# Designing a minibinder against a Zn-ribbon OB-fold protein

The target is a Zn-ribbon domain-containing OB-fold protein from Pseudomonadota.

Target sequence: MSTENKASAPNWNPEIQPFHAAAQKGQLLLGYCLDCAEHHFFPRSKCPFCHSLNTEWRPSVGRGSVYSFSIQRRVPQPYVIAYVTLDEGPTMMTHIVGTERLEDVHIGQAVEVSFRPDPDGIHTPVFQPRRAAS

Starting binder: SDEEYIEYADELFEEYKKGELTDEELILQLLAIAEESQSEEVFKEVIKLLKEVKKENPDVIKEYKYQAYDPYLEELLKEVLNN

Structure prediction before any mutation:
């Protein structure tokens, strides 16, 4: 079972294109609703909380903590799938990478974003342990 | 293939029923399978299994912190989780 992901929705969605373009440059963009003053991870033309159309893209500092995780062991290269809660508030699905042992991942662990190119050339945000937390 | 993803999802659900996975571990892995597949048929199977989890443990799915990238999967997921 492949862990490769196409982190993209259909490419004709204008709000998705900036996310992917920023990812190519190593930036994580979040949606932001100007009416709610809330960040959201998968930006849409409508705020998921109040349904306003008054939204924009904002950069994330790329830091967060592990909300939940599971270790996938039934593949040639075992990996950690996780939900990470970003400092800005949203929780996103991602992979935890850069640990010496998969068992070292824990709930509440401080993590930071990095980007992994996939075979299609799209850069996928993944998260790794943040040294400053230790 | 869709068939391989569905088989794996069903195997994970069997492990969950035996107590080998927590509710949160199962939910996370099922959603990951659905997203990797990019297949409506796999979405439907994953959603079916998530409905069984809700029936077994209604309280485990009372806070909505899960999001999907695929808009169709997200719509299906919200119907299951929000009642």
């Amino acid at each position: 079972m492949s862990t490769e992901n196409k982190a993209s929705a259909p490419n004709w969605n204008p709000e998705i294109q900036p996310f992917h373009a920023a990812a190519q440059k190593g930036q994580l963009l979040l949606g932001y609703c100007l009416d709610c003053a809330e960040h959201h991870f998968f930006p849409r033309s409508k705020c998921p909380f109040c349904h306003s159309l008054n939204t924009e893209w904002r950069p994330s500092v790329g830091r967060g903590s592990v909300y939940s995780f599971s270790i996938q062991r039934r593949v040639p290269q075992p990996y950690v799938i996780a939900y990470v809660t970003l400092d800005e508030g949203p929780t996103m699905m991602t992979h935890i990478v850069g640990t010496e042992r998969l068992e070292d991942v824990h709930i509440g662990q401080a993590v930071e974003v990095s980007f992994r190119p996939d075979p299609d050339g799209i850069h996928t945000p993944v998260f790794q342990p943040r040294r400053a937390a230790s | 293939s869709d068939e391989e993803y569905i088989e794996y999802a069903d195997e994970l659900f069997e492990e969950y029923k035996k107590g080998e996975l927590t509710d949160e571990e199962l939910i996370l892995q099922l959603l990951a399978i659905a997203e990797e597949s990019q297949s409506e048929e796999v979405f439907k199977e994953v959603i079916k299994l998530l409905k069984e989890v809700k029936k077994e443990n209604p309280d485990v799915i009372k806070e909505y912190k899960y999001q999907a990238y695929d808009p169709y999967l997200e719509e299906l997921l919200k119907e299951v989780l929000n009642n």

All structures and binding changes here are computed predictions, and none has been checked by measurement.

## Helix 2 and the target's strands

Problem: The binder's Ala32, on helix 2, rests against target Ile81. Is the Ala32→Glu design predicted to bind more strongly than the starting one?

Solution: Yes, more strongly, and it becomes the running best. Glu32 keeps the Ile81 contact, leans on target Tyr79, and hydrogen-bonds to Tyr79 and His95. The pose shifts, and binder Tyr64 picks up target Ser68 and Tyr83. Glutamate probably suits this spot because its carbon stem covers a nonpolar surface while its tip reaches polar partners.

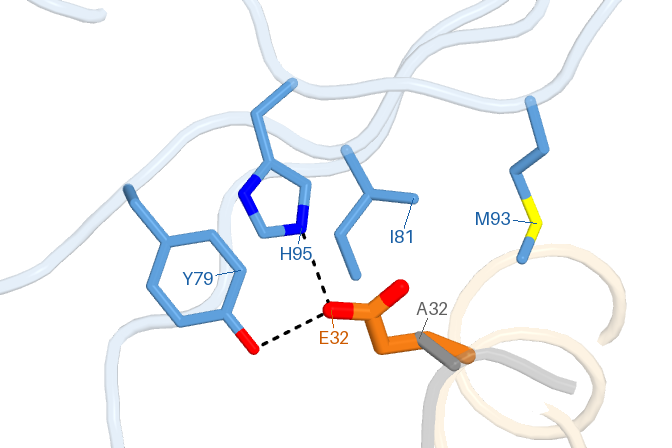
Ala32→Glu beside target Tyr79, Ile81 and His95, with the old side chain gray, the new one orange and target residues blue. Only one of the repeated predictions is pictured each time, with dashes for its possible hydrogen bonds; the text goes by what most predictions agree on, which may be fewer bonds.

## The binder's loop and helix 1

Problem: Binder loop residues Ala68 and Tyr69 make backbone hydrogen bonds to target Arg44, and Tyr69 also touches Pro10, Ile16 and Phe42. Is predicted binding impaired by Ala68→Val with Tyr69→Trp?

Solution: Yes, severely. The binder can no longer be placed reliably. Both changes add bulk that may crowd the loop, but this design cannot separate their effects.

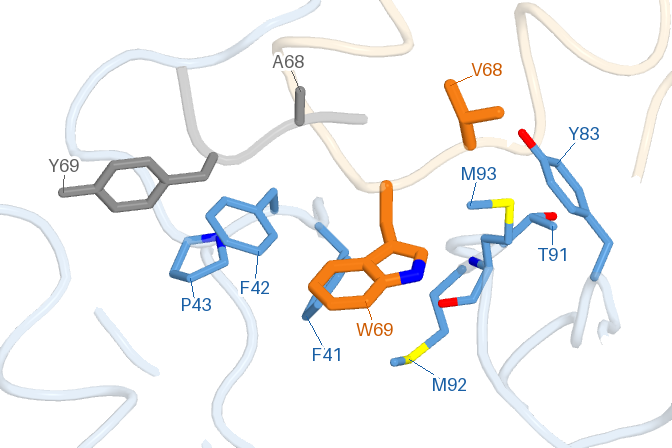
Ala68→Val and Tyr69→Trp, overlaid on the earlier pose, near target Phe41, Phe42 and Met93.

Problem: Does Ala68→Ile alone, at that same backbone link to target Arg44, weaken the modelled interaction?

Solution: Yes, greatly, leaving no dependable binding mode. Isoleucine, like valine, branches close to the backbone, so the loop may need a small residue here to keep its shape.

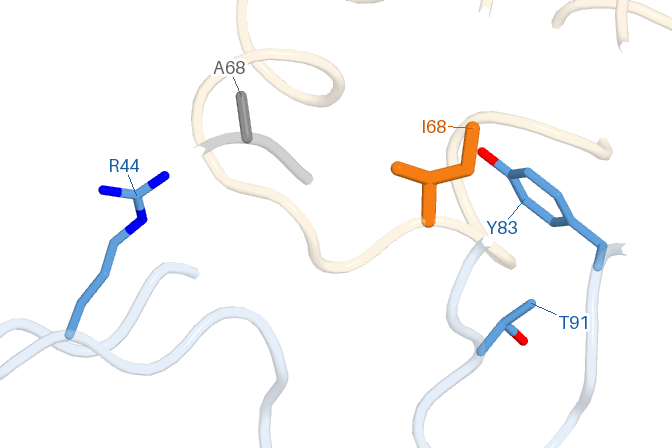
Ala68→Ile, overlaid on the earlier pose, near target Arg44, Tyr83 and Thr91.

Problem: Binder Glu4, on helix 1, has no lasting target contact, while the loop's Lys65 hydrogen-bonds through its backbone to target Tyr83. Is Glu4→Lys with Lys65→Ile positive, negative or null for predicted affinity?

Solution: Strongly negative, most likely. The binder's position becomes uncertain. A branched residue could distort the loop, or the charge reversal could matter, and neither change is tested alone.

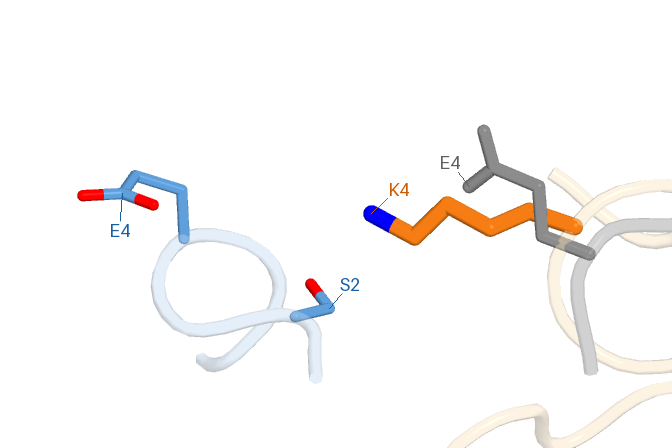
Binder Glu4→Lys with the target's Ser2 and Glu4.

## Helix 2 and the loop beyond helix 4

Problem: Binder Glu32 hydrogen-bonds to target Tyr79 and His95 and lies against Ile81. Is the Glu32→Ser design a stronger predicted binder than the running best?

Solution: No, far weaker, with no trustworthy placement. Serine is polar but probably too short to reach those partners. That cannot be the whole story, since the starting design docks with alanine here.

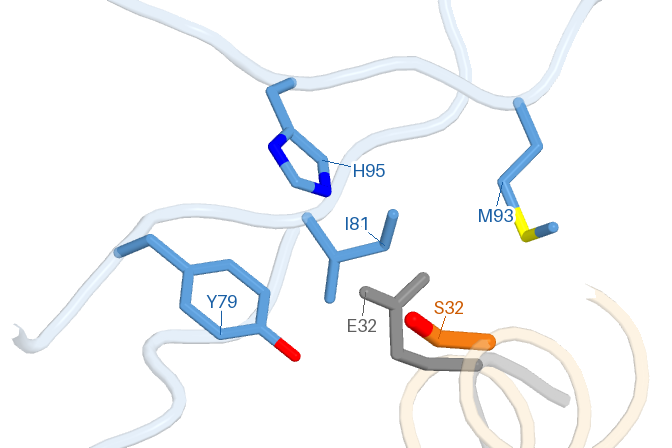
Glu32→Ser among target Tyr79, Ile81, Met93 and His95.

Problem: Is modelled binding impaired by Glu32→Leu, at the same position facing target Tyr79, Ile81 and His95?

Solution: Yes, badly, and no clear pose emerges. Leucine could cover Ile81 but offers no side-chain hydrogen bonds, which suggests that nonpolar bulk cannot replace the carboxylate.

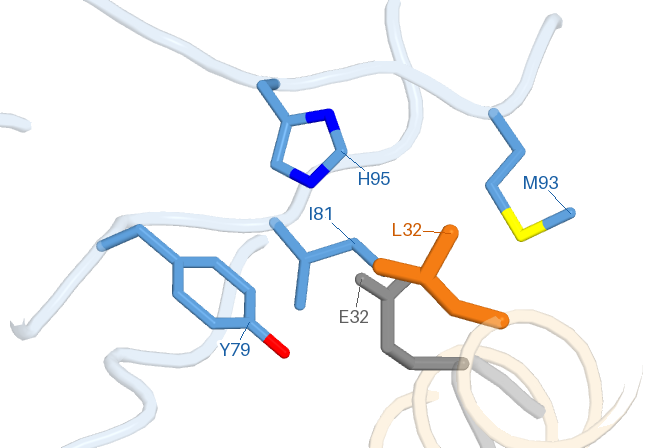
Glu32→Leu among target Tyr79, Ile81, Met93 and His95.

Problem: Binder Glu25, on helix 2, sits against target Ser70. Does Glu25→Tyr weaken the predicted interaction?

Solution: Yes, sharply. The binder finds no convincing position. A rigid ring may fit poorly against the strand, though one modest contact explains little of so large a loss.

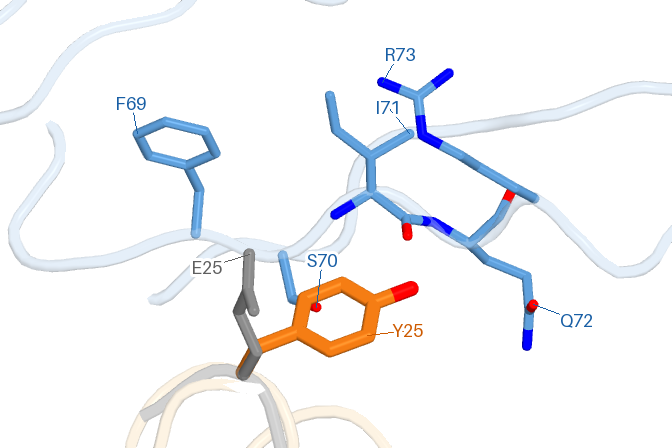
Glu25→Tyr, overlaid on the earlier pose, along target Phe69, Ser70, Ile71 and Gln72.

Problem: Binder Leu28, on helix 2, nestles against target Ser68, Phe69, Ser70 and Tyr83. Would you rate Leu28→Gly positive, negative or null for computed affinity?

Solution: Very negative, most likely, with the docking left unresolved. Glycine removes the side chain that fills this patch and also tends to loosen helices. Either could contribute.

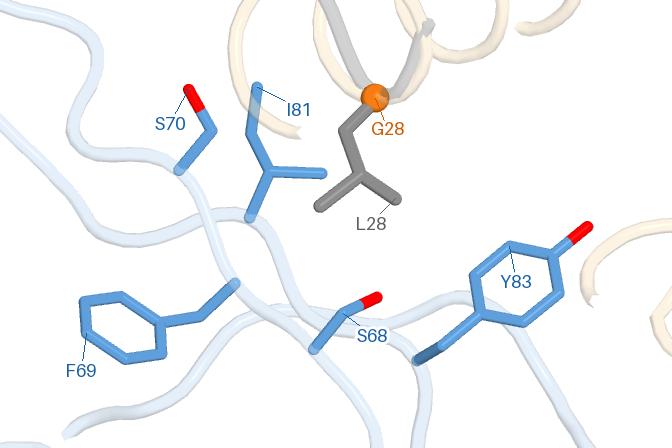
Leu28→Gly, overlaid on the earlier pose, facing target Ser68, Phe69, Ser70 and Tyr83.

Problem: Binder Glu32 bonds to target Tyr79 and His95, while binder Tyr69 touches Pro10, Ile16 and Phe42. Is the design with Glu32→Asp and Tyr69→Lys expected to bind more strongly than the running best?

Solution: No, much more weakly, and its placement is unreliable. Aspartate keeps the charge but shortens the reach, while lysine replaces a ring with a positive charge near target Arg44. Either or both could be responsible.

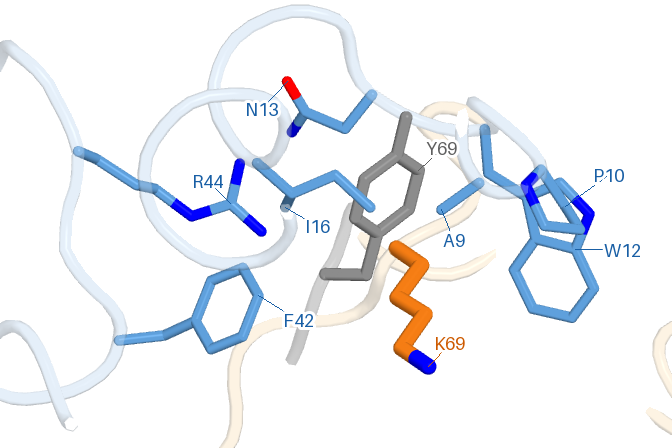
Tyr69→Lys near target Pro10, Ile16, Phe42 and Arg44.

## Around the target's Tyr83

Problem: Binder Gln67, in the loop, only grazes target Phe41, Phe42 and Thr91. Is predicted binding impaired by Gln67→Ala?

Solution: Not at all; it is enhanced, and this design becomes the running best. Ala67 tucks against target Tyr83. Binder Glu63 gains a backbone hydrogen bond to Tyr83, binder Tyr66 meets target Phe49, and binder Leu28 trades Tyr83 for Met93. Trimming an underused polar side chain probably lets the loop settle into these nonpolar surroundings.

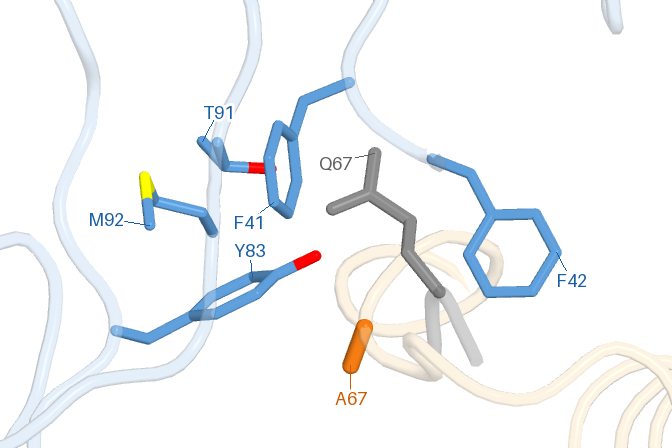
Gln67→Ala near target Phe41, Phe42, Tyr83 and Thr91.

Problem: Binder Glu63, on helix 4, touches target Tyr67 and makes that backbone bond to Tyr83. Does Glu63→Val weaken the computed interaction?

Solution: Yes, it does. Val63 keeps both contacts and a few others appear elsewhere, so the contacts do not explain the loss. Valine's poorer fit in helices is one possibility.

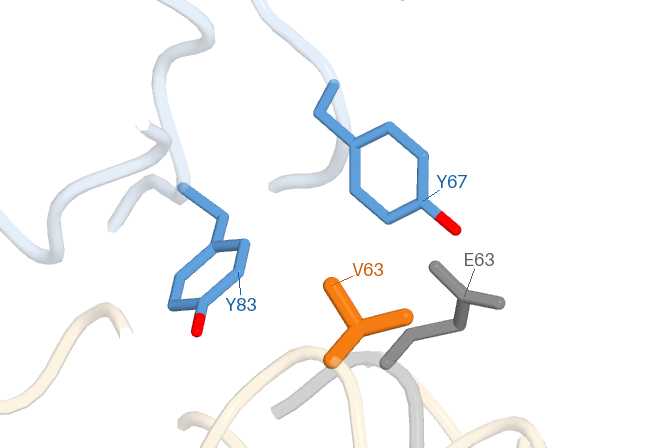
Glu63→Val beside target Tyr67 and Tyr83.

Problem: Binder Leu28 now contacts target Ser68, Phe69, Ser70, Ile81 and Met93, and the binder's loop residue Asp70 brushes Phe42. Is Leu28→Ile with Asp70→Glu positive, negative or null for predicted affinity?

Solution: Heavily negative, most likely. Ile28 swaps Met93 for Tyr83, while Glu70 still only skims Phe42. The pose moves, and binder Glu63 loses its bond to Tyr83. Isoleucine's different branching may reseat the helix, but the change at position 70 cannot be ruled out.

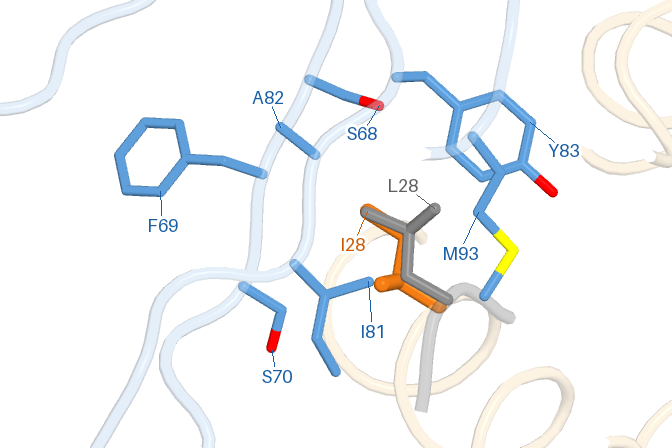
Leu28→Ile among target Ser68, Phe69, Ser70, Ile81, Tyr83 and Met93.

## Around the target's Gln72 and Arg74

Problem: Binder Glu11, on helix 1, forms a salt bridge with target Arg74. Binder Gln29, on helix 2, touches target Ile81 and hydrogen-bonds to Ser70, Gln72 and the Ile71 backbone. Is the design with Glu11→Asp and Gln29→Leu a stronger predicted binder than the running best?

Solution: No, weaker. Asp11 keeps the salt bridge, while Leu29 lies against Gln72 and Ile81 without glutamine's hydrogen bonds. Losing those bonds is the likelier cause, though the changes are not separated.

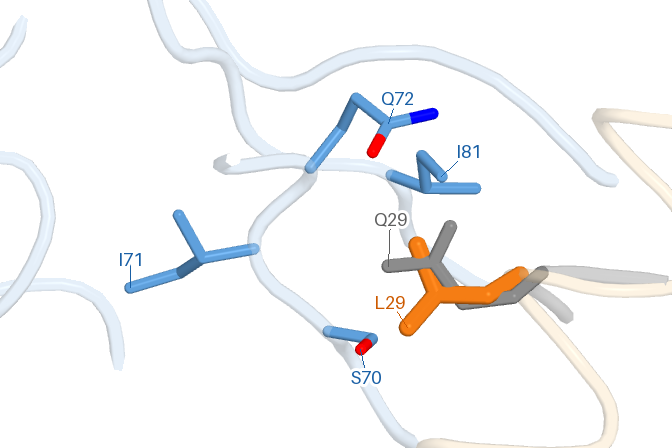
Gln29→Leu beside target Ser70, Ile71, Gln72 and Ile81.

Problem: Is modelled binding impaired by Glu11→Asn, at the binder position paired with target Arg74?

Solution: Yes, greatly. The salt bridge disappears, and neutral Asn11 hardly reaches Arg74. Since the similarly sized aspartate keeps the bridge, charge probably matters more than length here.

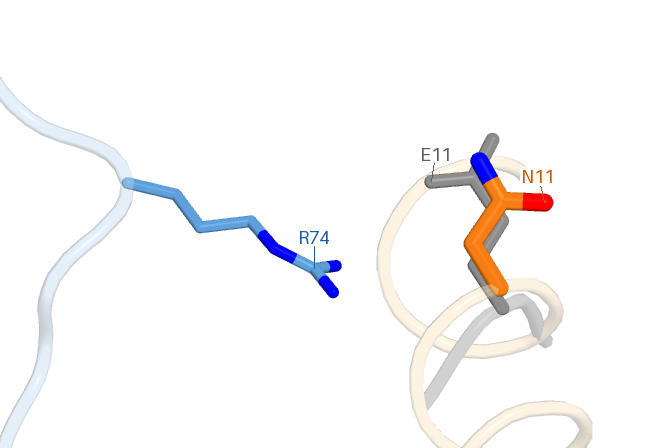
Glu11→Asn beside target Arg74.

Problem: Binder Ile33, on helix 2, has no consistent target contact. In the running best, binder Tyr69 sits against target Phe41, Phe42 and Met93 and hydrogen-bonds to the Met93 backbone. Does Ile33→Tyr with Tyr69→His weaken the predicted interaction?

Solution: No, it tightens greatly, giving a new running best. Tyr33 hydrogen-bonds to target Gln72, as binder Tyr8 and Gln29 give up their bonds to it. His69 keeps the same packing partners, loses the Met93 bond, and makes a backbone bond to Arg44. Tyrosine may be a better-placed partner for Gln72, and the smaller ring may seat the loop better, but neither change can take the credit alone.

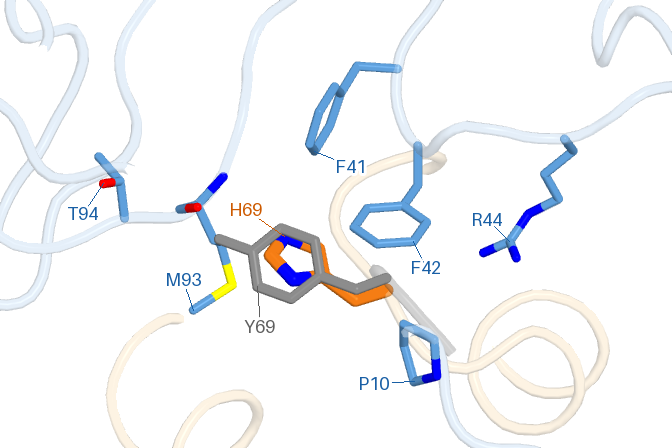
Tyr69→His near target Phe41, Phe42, Arg44 and Met93.

## Around the target's Ser68

Problem: Binder Tyr64, on helix 4, hydrogen-bonds to target Ser68 and leans on Tyr83. Would you rate Tyr64→Gln positive, negative or null for computed affinity?

Solution: Strongly negative, most likely, and the model loses any firm pose. Glutamine can form hydrogen bonds, but probably lacks the reach and flat surface that let tyrosine serve both partners.

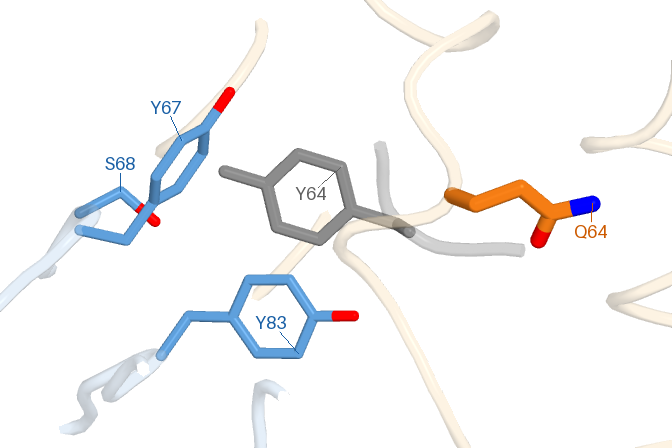
Tyr64→Gln, overlaid on the earlier pose, near target Tyr67, Ser68 and Tyr83.

Problem: Binder Leu28 lies against target Ser68, Phe69, Ser70 and Met93. Is the Leu28→Met design predicted to bind more strongly than the running best?

Solution: No, more weakly. Met28 keeps those neighbors and adds Ile81 and Ala82, but binder Leu31 loses target Met93. Given the glycine and isoleucine designs too, this patch seems to prefer leucine's particular shape, and touching more residues need not mean fitting better.

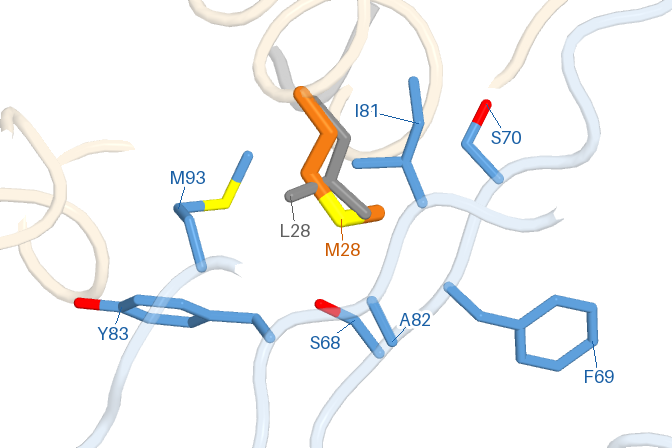
Leu28→Met among target Ser68, Phe69, Ser70, Ile81, Ala82 and Met93.

## The whole interface

The best design overall carries Ala32→Glu, Ile33→Tyr, Gln67→Ala and Tyr69→His. It is predicted to bind far better than the starting design, and its interface is modelled with confidence.

Final binder: SDEEYIEYADELFEEYKKGELTDEELILQLLEYAEESQSEEVFKEVIKLLKEVKKENPDVIKEYKYAAHDPYLEELLKEVLNN

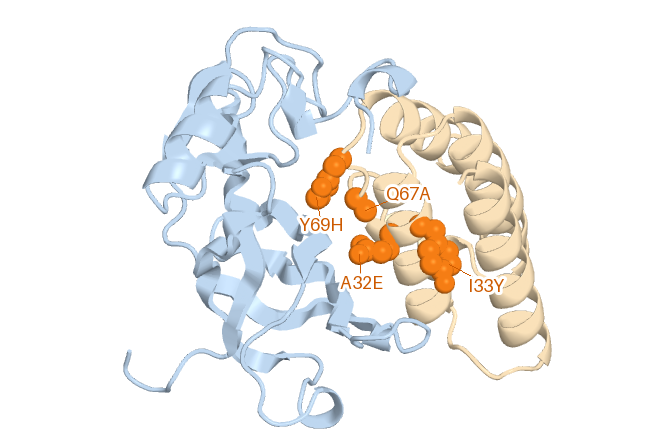
The final complex, with the target pale blue, the binder pale orange and side chains that differ from the start as orange spheres.

Along helix 2, the predictions favor leucine at binder position 28, against target Ser68 through Ser70 and Met93, flanked by polar residues that reach their partners. These are Gln29 for target Ser70 and the Ile71 backbone, and Glu32 for Tyr79 and His95. Glu25 is best left in place. Acidic residues suit the target's arginines: in the final model, binder Glu15 pairs with Arg74 and binder Glu74 with Arg44.

On helix 4 and the loop, they favor Glu63 and the aromatic Tyr64 near target Tyr83, and small alanines at binder positions 67 and 68. His69, against target Phe41, Phe42 and Met93, is favored together with Tyr33, which bonds to target Gln72.

The predictions argue against branched side chains at binder positions 63 and 68, a bulky ring at 25, and removing the ring at 64 or the charge at 11. They also discourage replacing Leu28, or making position 32 shorter or nonpolar.